# Fitting a minibinder to a DUF4189 domain-containing protein

How can one small protein satisfy both an oily helix and a patch of charged loops? That was the problem posed by this site on a DUF4189 domain-containing protein from Comamonadaceae, where leucines and cysteines call for shelter from water while nearby arginines and aspartates need polar company.

The target: MHAYTSIAQRLSLALLMCCGAVQPTVAQVYRSQTQAFAGPPNAQLVSFAALKKMTSIGIENFKPYRVSALLNARDQGIDALCEQIGYNGYCASDVPRVYLEIKLDSTEKRGQLYDLRGQRGAAICATVVSTPRNVNGNMNLIDFTLGACH

The starting binder, 93 residues with three helices: MPGYEEYSPESKEFIDLVQEVYVKTLRYYVEVKGNGTLTPEVLERIIASLKVQQELIIEFMELFDVEKDKDAFIELIKDYADAIAYLEKVKSQ

Computed backbone of the complex, before any changes:
């Protein structure tokens, strides 16, 4: 057995021991969420302006937000969200940006995001979260879907 | 992440796996906090899991030649350290 395979298996086991041991059945989770509140968002929906303001004045770590925004997806990488695309297809030079670190939880989601590289300001619903490592108002992108948030 | 395509194949594969596991751990914390099922026991398991994940990153660095990718691994270790410290503070409240 290769040392890489052993480490990879133990990493996966650490996740399962933490999170698999307490997961309820899908039906149990669904009913519990329905009884606890009327409309369960996975993350608080905020406007882009509100998110940007929170990144400037102080934002709670490990609290996810959902935001409708345009993706700054250059050919060489994806780096930011904004509200306005310039004529070159990227975020306009003088508009507010929320810079991103890509922390997607699957190869499939990572591939879907990178397929947007070079595209003119794709609209996405981004799920973002701050951690103590985030500086200068950047956010971790942990999930997204195409189109505006609902 | 700038320079990601320039990592060795083993480092690339491991970094991808760590990021997936890290984000799944964070999503689990967010989920249990948001739905009211976060208990001290669950929080302790999450913290313990993050510590094991961090130790495995260090073990990977000791067993494999990561010298040209070293900065990426150091940043991962710091991400874990800061997450652990934050959750330890939540536990103590």
């Amino acid at each position: 057995m290769h040392a890489y395979t052993s480490i990879a298996q133990r990493l996966s086991l650490a996740l399962l021991m933490c999170c698999g041991a307490v997961q309820p059945t899908v039906a149990q989770v669904y009913r519990s969420q329905t009884q606890a509140f009327a409309g369960p968002p996975n993350a608080q929906l905020v406007s882009f302006a509100a998110l940007k303001k929170m990144t400037s004045i102080g934002i709670e770590n490990f609290k996810p937000y959902r935001v409708s925004a345009l993706l700054n997806a250059r050919d060489q990488g994806i780096d930011a969200l904004c509200e306005q695309i310039g004529y070159n297809g990227y975020c306009a030079s003088d508009v507010p940006r929320v810079y991103l670190e890509i922390k997607l939880d699957s190869t499939e989601k990572r591939g879907q995001l990178y397929d947007l590289r070079g595209q003119r300001g794709a609209a996405i619903c981004a799920t973002v979260v701050s951690t103590p490592r985030n500086v200068n108002g950047n956010m971790n992108l942990i999930d997204f879907t195409l189109g505006a948030c609902h | 992440m700038p320079g990601y395509e320039e990592y060795s194949p083993e480092s690339k594969e491991f970094i991808d796996l760590v990021q997936e596991v890290y984000v799944k751990t964070l999503r689990y914390y967010v989920e249990v906090k948001g739905n009211g099922t976060l208990t001290p026991e669950v929080l302790e398991r999450i913290i313990a899991s993050l510590k094991v994940q961090q130790e495995l990153i260090i073990e990977f660095m000791e067993l494999f030649d990561v010298e040209k990718d070293k900065d990426a691994f150091i940043e991962l270790i710091k991400d874990y350290a800061d997450a652990i410290a934050y959750l330890e503070k939540v536990k103590s409240q």

All structures and binding changes here came from computation, not experiment. Each step mutated the best design so far, called the baseline.

## Step 1: E10L+V21E

In the binder's first helix, E10 grazed target Y4, and V21 rested against target L11 and L15. The double mutant was predicted to bind less tightly than the baseline and was dropped. It could not be placed reliably on the target. A charge between two leucines is a plausible cause, though neither mutation was tested alone.

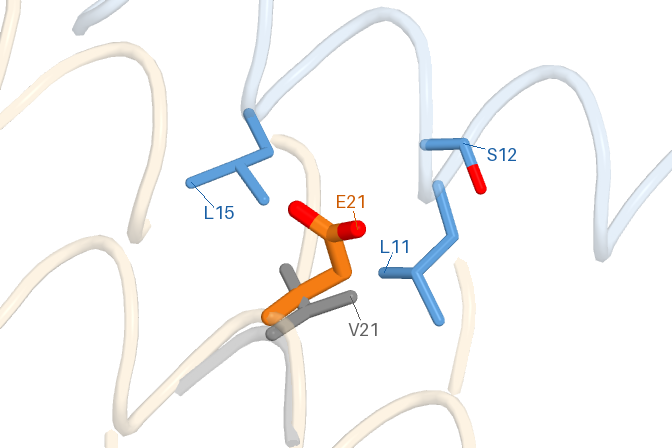
V21E, overlaid on the earlier pose near L11, S12 and L15, with the old side chain gray, the new one orange and target residues blue. Here and below, any dashes link polar atoms that lie close in one sampled model; the description keeps to bonds found in a majority of the models.

## Step 2: V52I

V52, in the binder's second helix, touched target A14. Swapping in isoleucine did not alter predicted binding appreciably, so valine stayed. The longer side chain also reached target M17, apparently to little benefit.

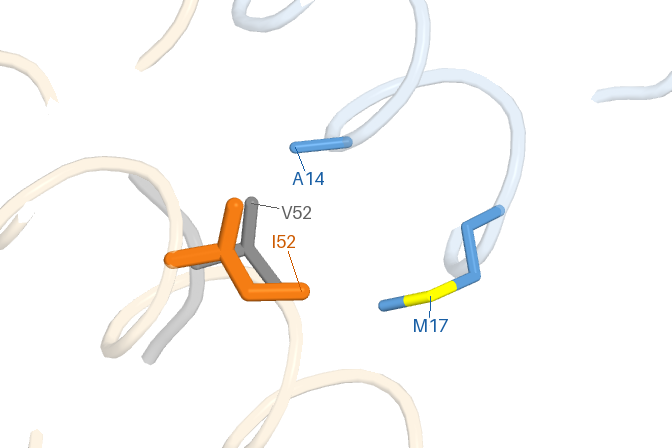
V52I beside target A14 and M17.

## Step 3: Y28H+V30I

On the first helix, Y28 lay against target C18, C19 and V22, while V30 met target P64. This pair showed a large gain in predicted affinity and became the baseline.

H28 kept only C19, and I30 still met P64. Elsewhere, binder E20 gained a salt bridge to target R110, while binder K33 lost one to target E60. These contacts do not readily explain so large a gain or show which mutation supplied it.

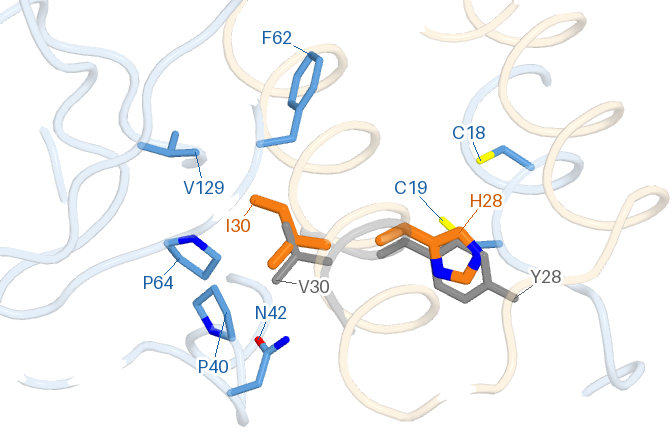
Y28H and V30I with target C18, C19, F62, P64 and V129.

## Step 4: R45K

Binder R45, in the second helix, brushed target M17 and C18. The lysine variant was expected to bind about as tightly as the baseline and was set aside. It kept the positive charge and a faint touch on C18, suggesting that little depended on arginine itself.

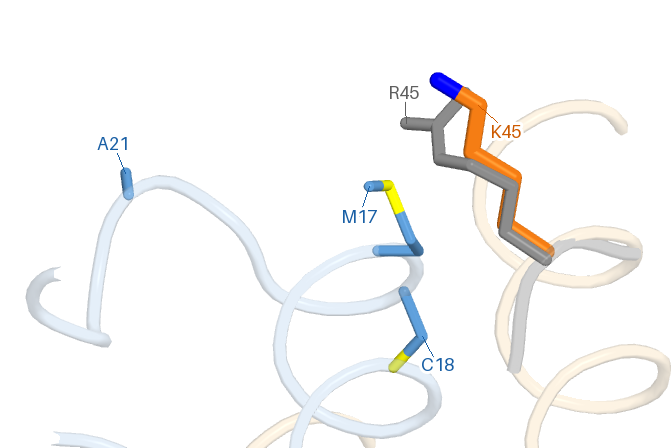
R45K near target M17, C18 and A21.

## Step 5: L26E

Binder L26, in the first helix, leaned on target F62. With glutamate there, modelled affinity trailed the baseline by a wide margin, and leucine stayed. No dependable bound structure emerged. Stripping water from a carboxylate to press it against an aromatic ring was probably too costly.

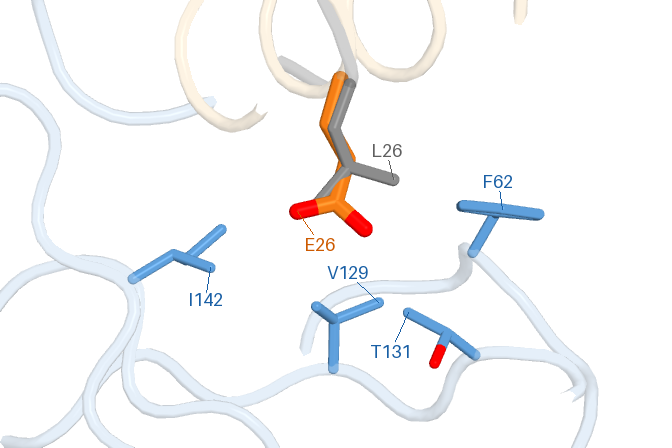
L26E, overlaid on the earlier pose among target F62, V129, T131 and I142.

## Step 6: R27F

Binder R27 formed salt bridges with target D105 and D143 and hydrogen-bonded to the backbone of I142. Taken alone, R27F was predicted to bind about as tightly as the baseline, and it was not kept.

The ring lay against target G39, P40, P41, D105 and I142. Binder K24 picked up a salt bridge to D105, and K33 regained E60. New packing and replacement charge pairs may have offset the lost bonds.

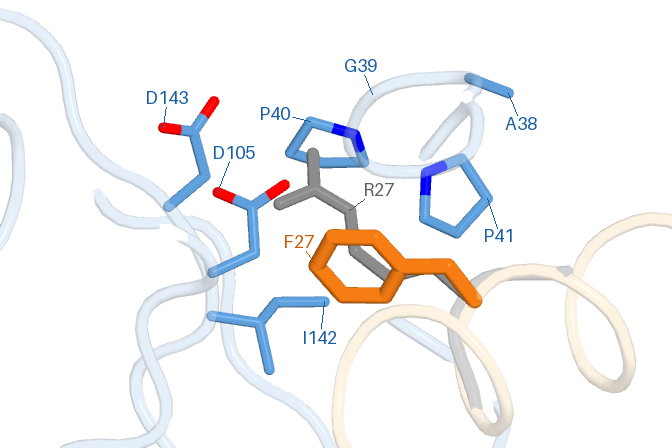
R27F among target G39, P40, P41, D105, I142 and D143.

## Step 7: A83V

A83, in the binder's third helix, only just reached target F62. Valine boosted predicted binding and joined the baseline. It made firm contact with the ring, probably filling space that alanine left open. Binder T25 also gained contact with target C18, and the K33 bridge to E60 returned.

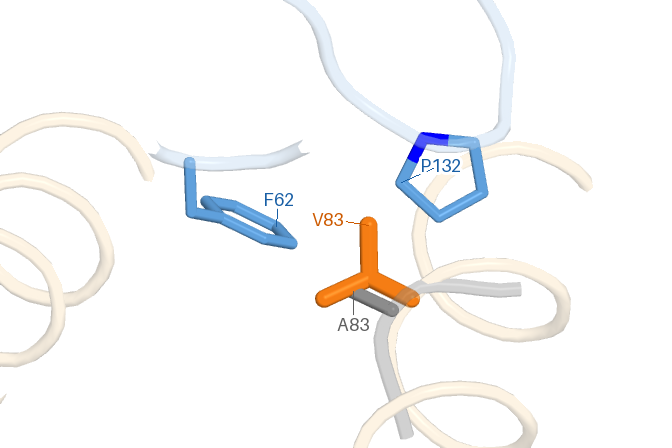
A83V beside target F62 and P132.

## Step 8: D16T

Binder D16, in the first helix, made glancing contact with target R110. Threonine showed essentially no change in computed affinity, so aspartate remained. T16 had no lasting target contact, but there seemed to have been little to lose.

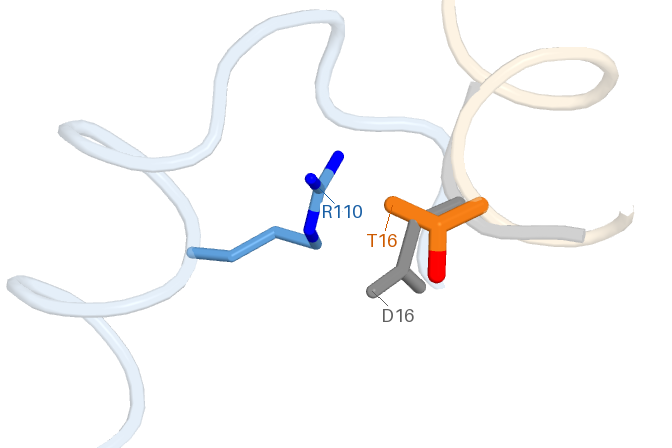
D16T near target R110.

## Step 9: Y29L

Binder Y29 was another neighbor of target F62. The leucine variant was modelled to bind about as tightly as the baseline and was not adopted. L29 still touched F62, although binder L26 no longer did. A nonpolar side chain seemed sufficient at 29, even without a ring.

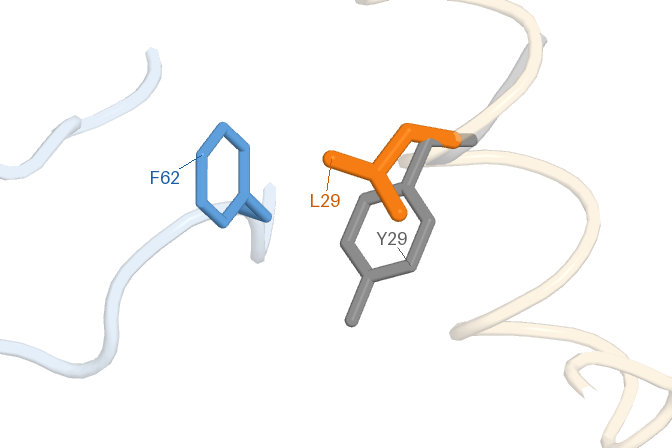
Y29L against target F62.

## Step 10: E31Q

Binder E31, late in the first helix, skimmed target F37. The predicted affinity with glutamine roughly equaled the baseline's, and glutamate stayed. Q31 found no consistent partner, suggesting that the charge mattered little.

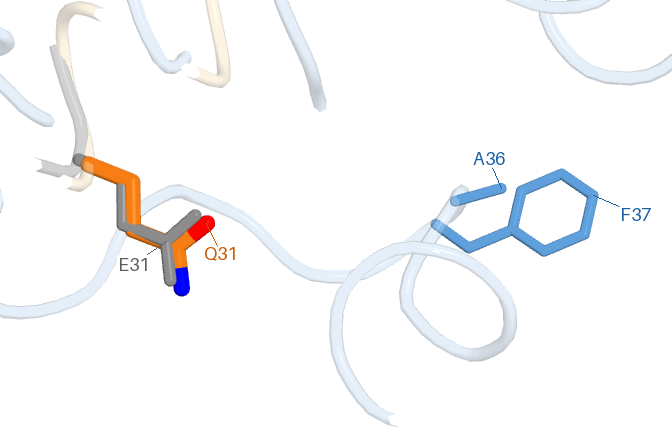
E31Q near target A36 and F37.

## Step 11: I30V

Binder I30 now touched target F62, P64 and V129. Restoring the original valine was predicted to weaken binding, so isoleucine stayed. V30 kept F62 and P64 but fell short of V129. This isolated a benefit of isoleucine's extra carbon, probably better filling of the pocket, without settling what Y28H had contributed in step 3.

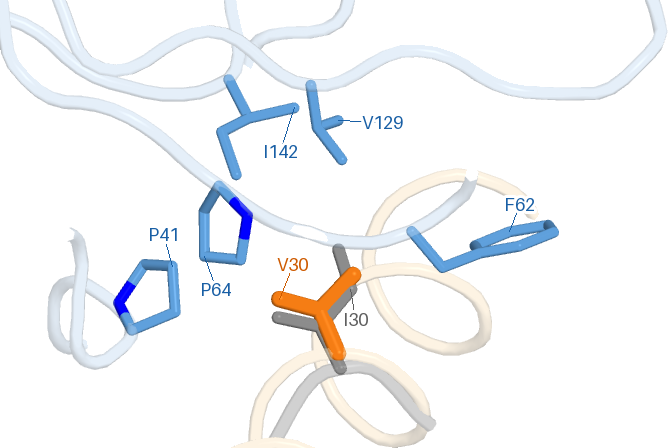
I30V among target F62, P64 and V129.

## Step 12: D16E+K33Q

Binder D16 lightly touched target R110, while K33 paired with target E60. Together, the mutations left predicted binding about where it was, and neither was kept. E16 grazed target T107 and R110, while Q33 gave up the salt bridge and brushed N61 and F62. That bridge seemed dispensable, unless the two changes canceled.

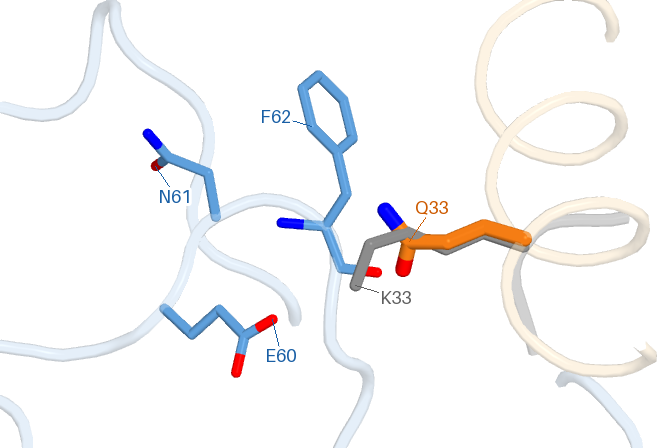
K33Q near target E60, N61 and F62.

## Step 13: Q19M

Binder Q19, in the first helix, had only slight contact with target I102. The methionine variant showed a gain in predicted affinity and became the baseline. M19 settled against target K103. Lysine has a long hydrocarbon stem beneath its charge, which may have suited flexible, nonpolar methionine.

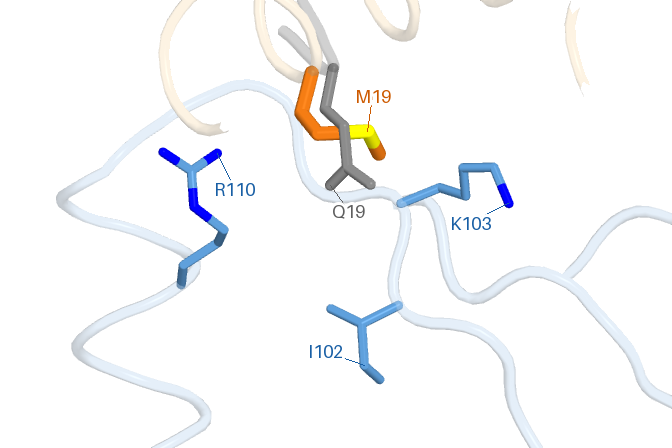
Q19M beside target I102, K103 and R110.

## Step 14: D16G+E75R

By now binder D16 formed a salt bridge with target R110, and E75, in the third helix, formed one with target R133. The double mutant was expected to bind less tightly than the baseline and was discarded.

G16 lost touch with the target, and R75 put a positive charge near R133. A backbone hydrogen bond from binder G34 to target N42 also disappeared. Lost bridges, repulsion and glycine's tendency to loosen helices could all have contributed.

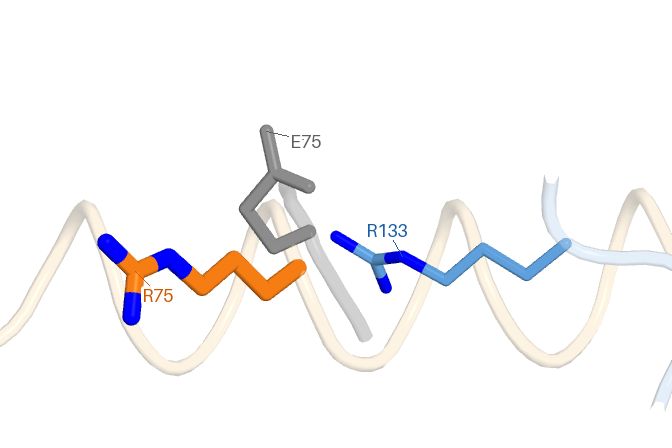
E75R beside target R133.

## Step 15: L63E

L63, at the end of the binder's second helix, grazed target A3 and I7. Modelled affinity with glutamate was about equal to the baseline's, and leucine was retained. E63 still skimmed A3. At this edge of the interface, the charge could probably stay in water.

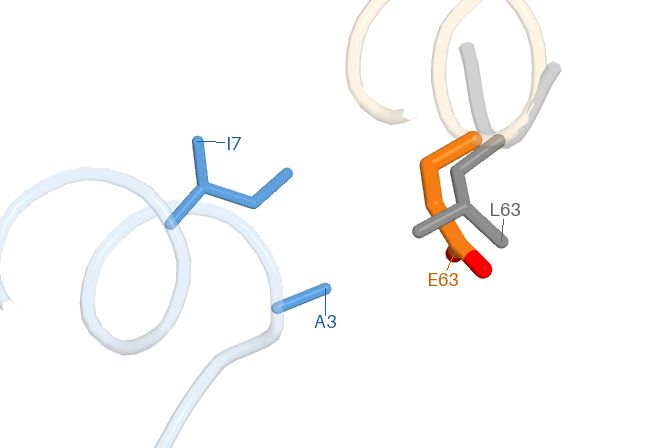
L63E near target A3 and I7.

## Step 16: E13K

Binder E13, in the first helix, rested against target Y4. Reversing its charge was predicted to leave binding much the same, so the baseline stood. K13 also lay against Y4, suggesting that this contact relied on the side chain's carbon stem more than its tip.

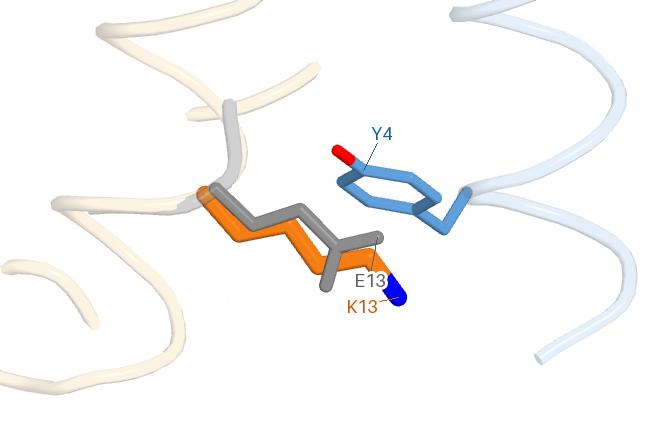
E13K against target Y4.

## What this target wants

The best design carried Q19M+Y28H+V30I+A83V. It had a confidently modelled interface and was predicted to bind far better than the start.

Its sequence: MPGYEEYSPESKEFIDLVMEVYVKTLRHYIEVKGNGTLTPEVLERIIASLKVQQELIIEFMELFDVEKDKDAFIELIKDYADVIAYLEKVKSQ

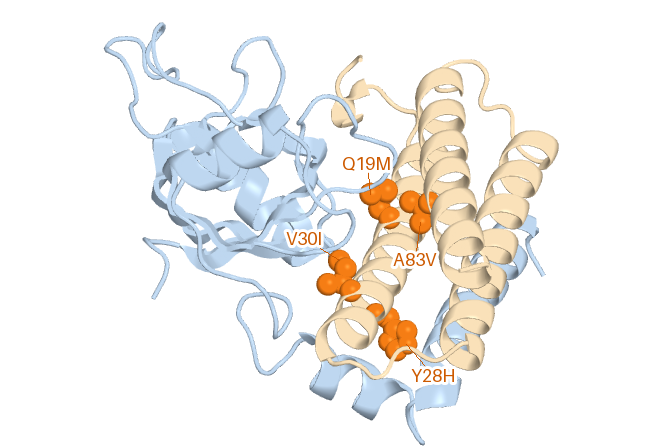
The final complex, target pale blue and binder pale orange, with side chains that differ from the start as orange spheres.

The predictions favor well-fitted nonpolar side chains around target F62, P64 and V129: leucine at binder position 26, isoleucine at 30, valine at 83, and tyrosine or leucine at 29. They also favor methionine at 19, against target K103. H28, beside target C18 and C19, belongs to the best combination but was never tested alone.

Along the target's oily helix, the models rely on binder F14, L17, V18, V21, L56 and F60, although only V21 was varied. Around the charged loops, they favor keeping acids at binder 16 and 75, facing target R110 and R133, on the evidence of one joint change. Binder D79 and D82 supply further, untested salt bridges. Position 27 accepts arginine or phenylalanine, and the substitutions tried at 13, 31, 45, 52 and 63 made little predicted difference.

Above all, the predictions argue against a negative charge at binder 26. They also disfavor shortening I30 and, less certainly, placing a charge at 21 or a positive side chain opposite target R133.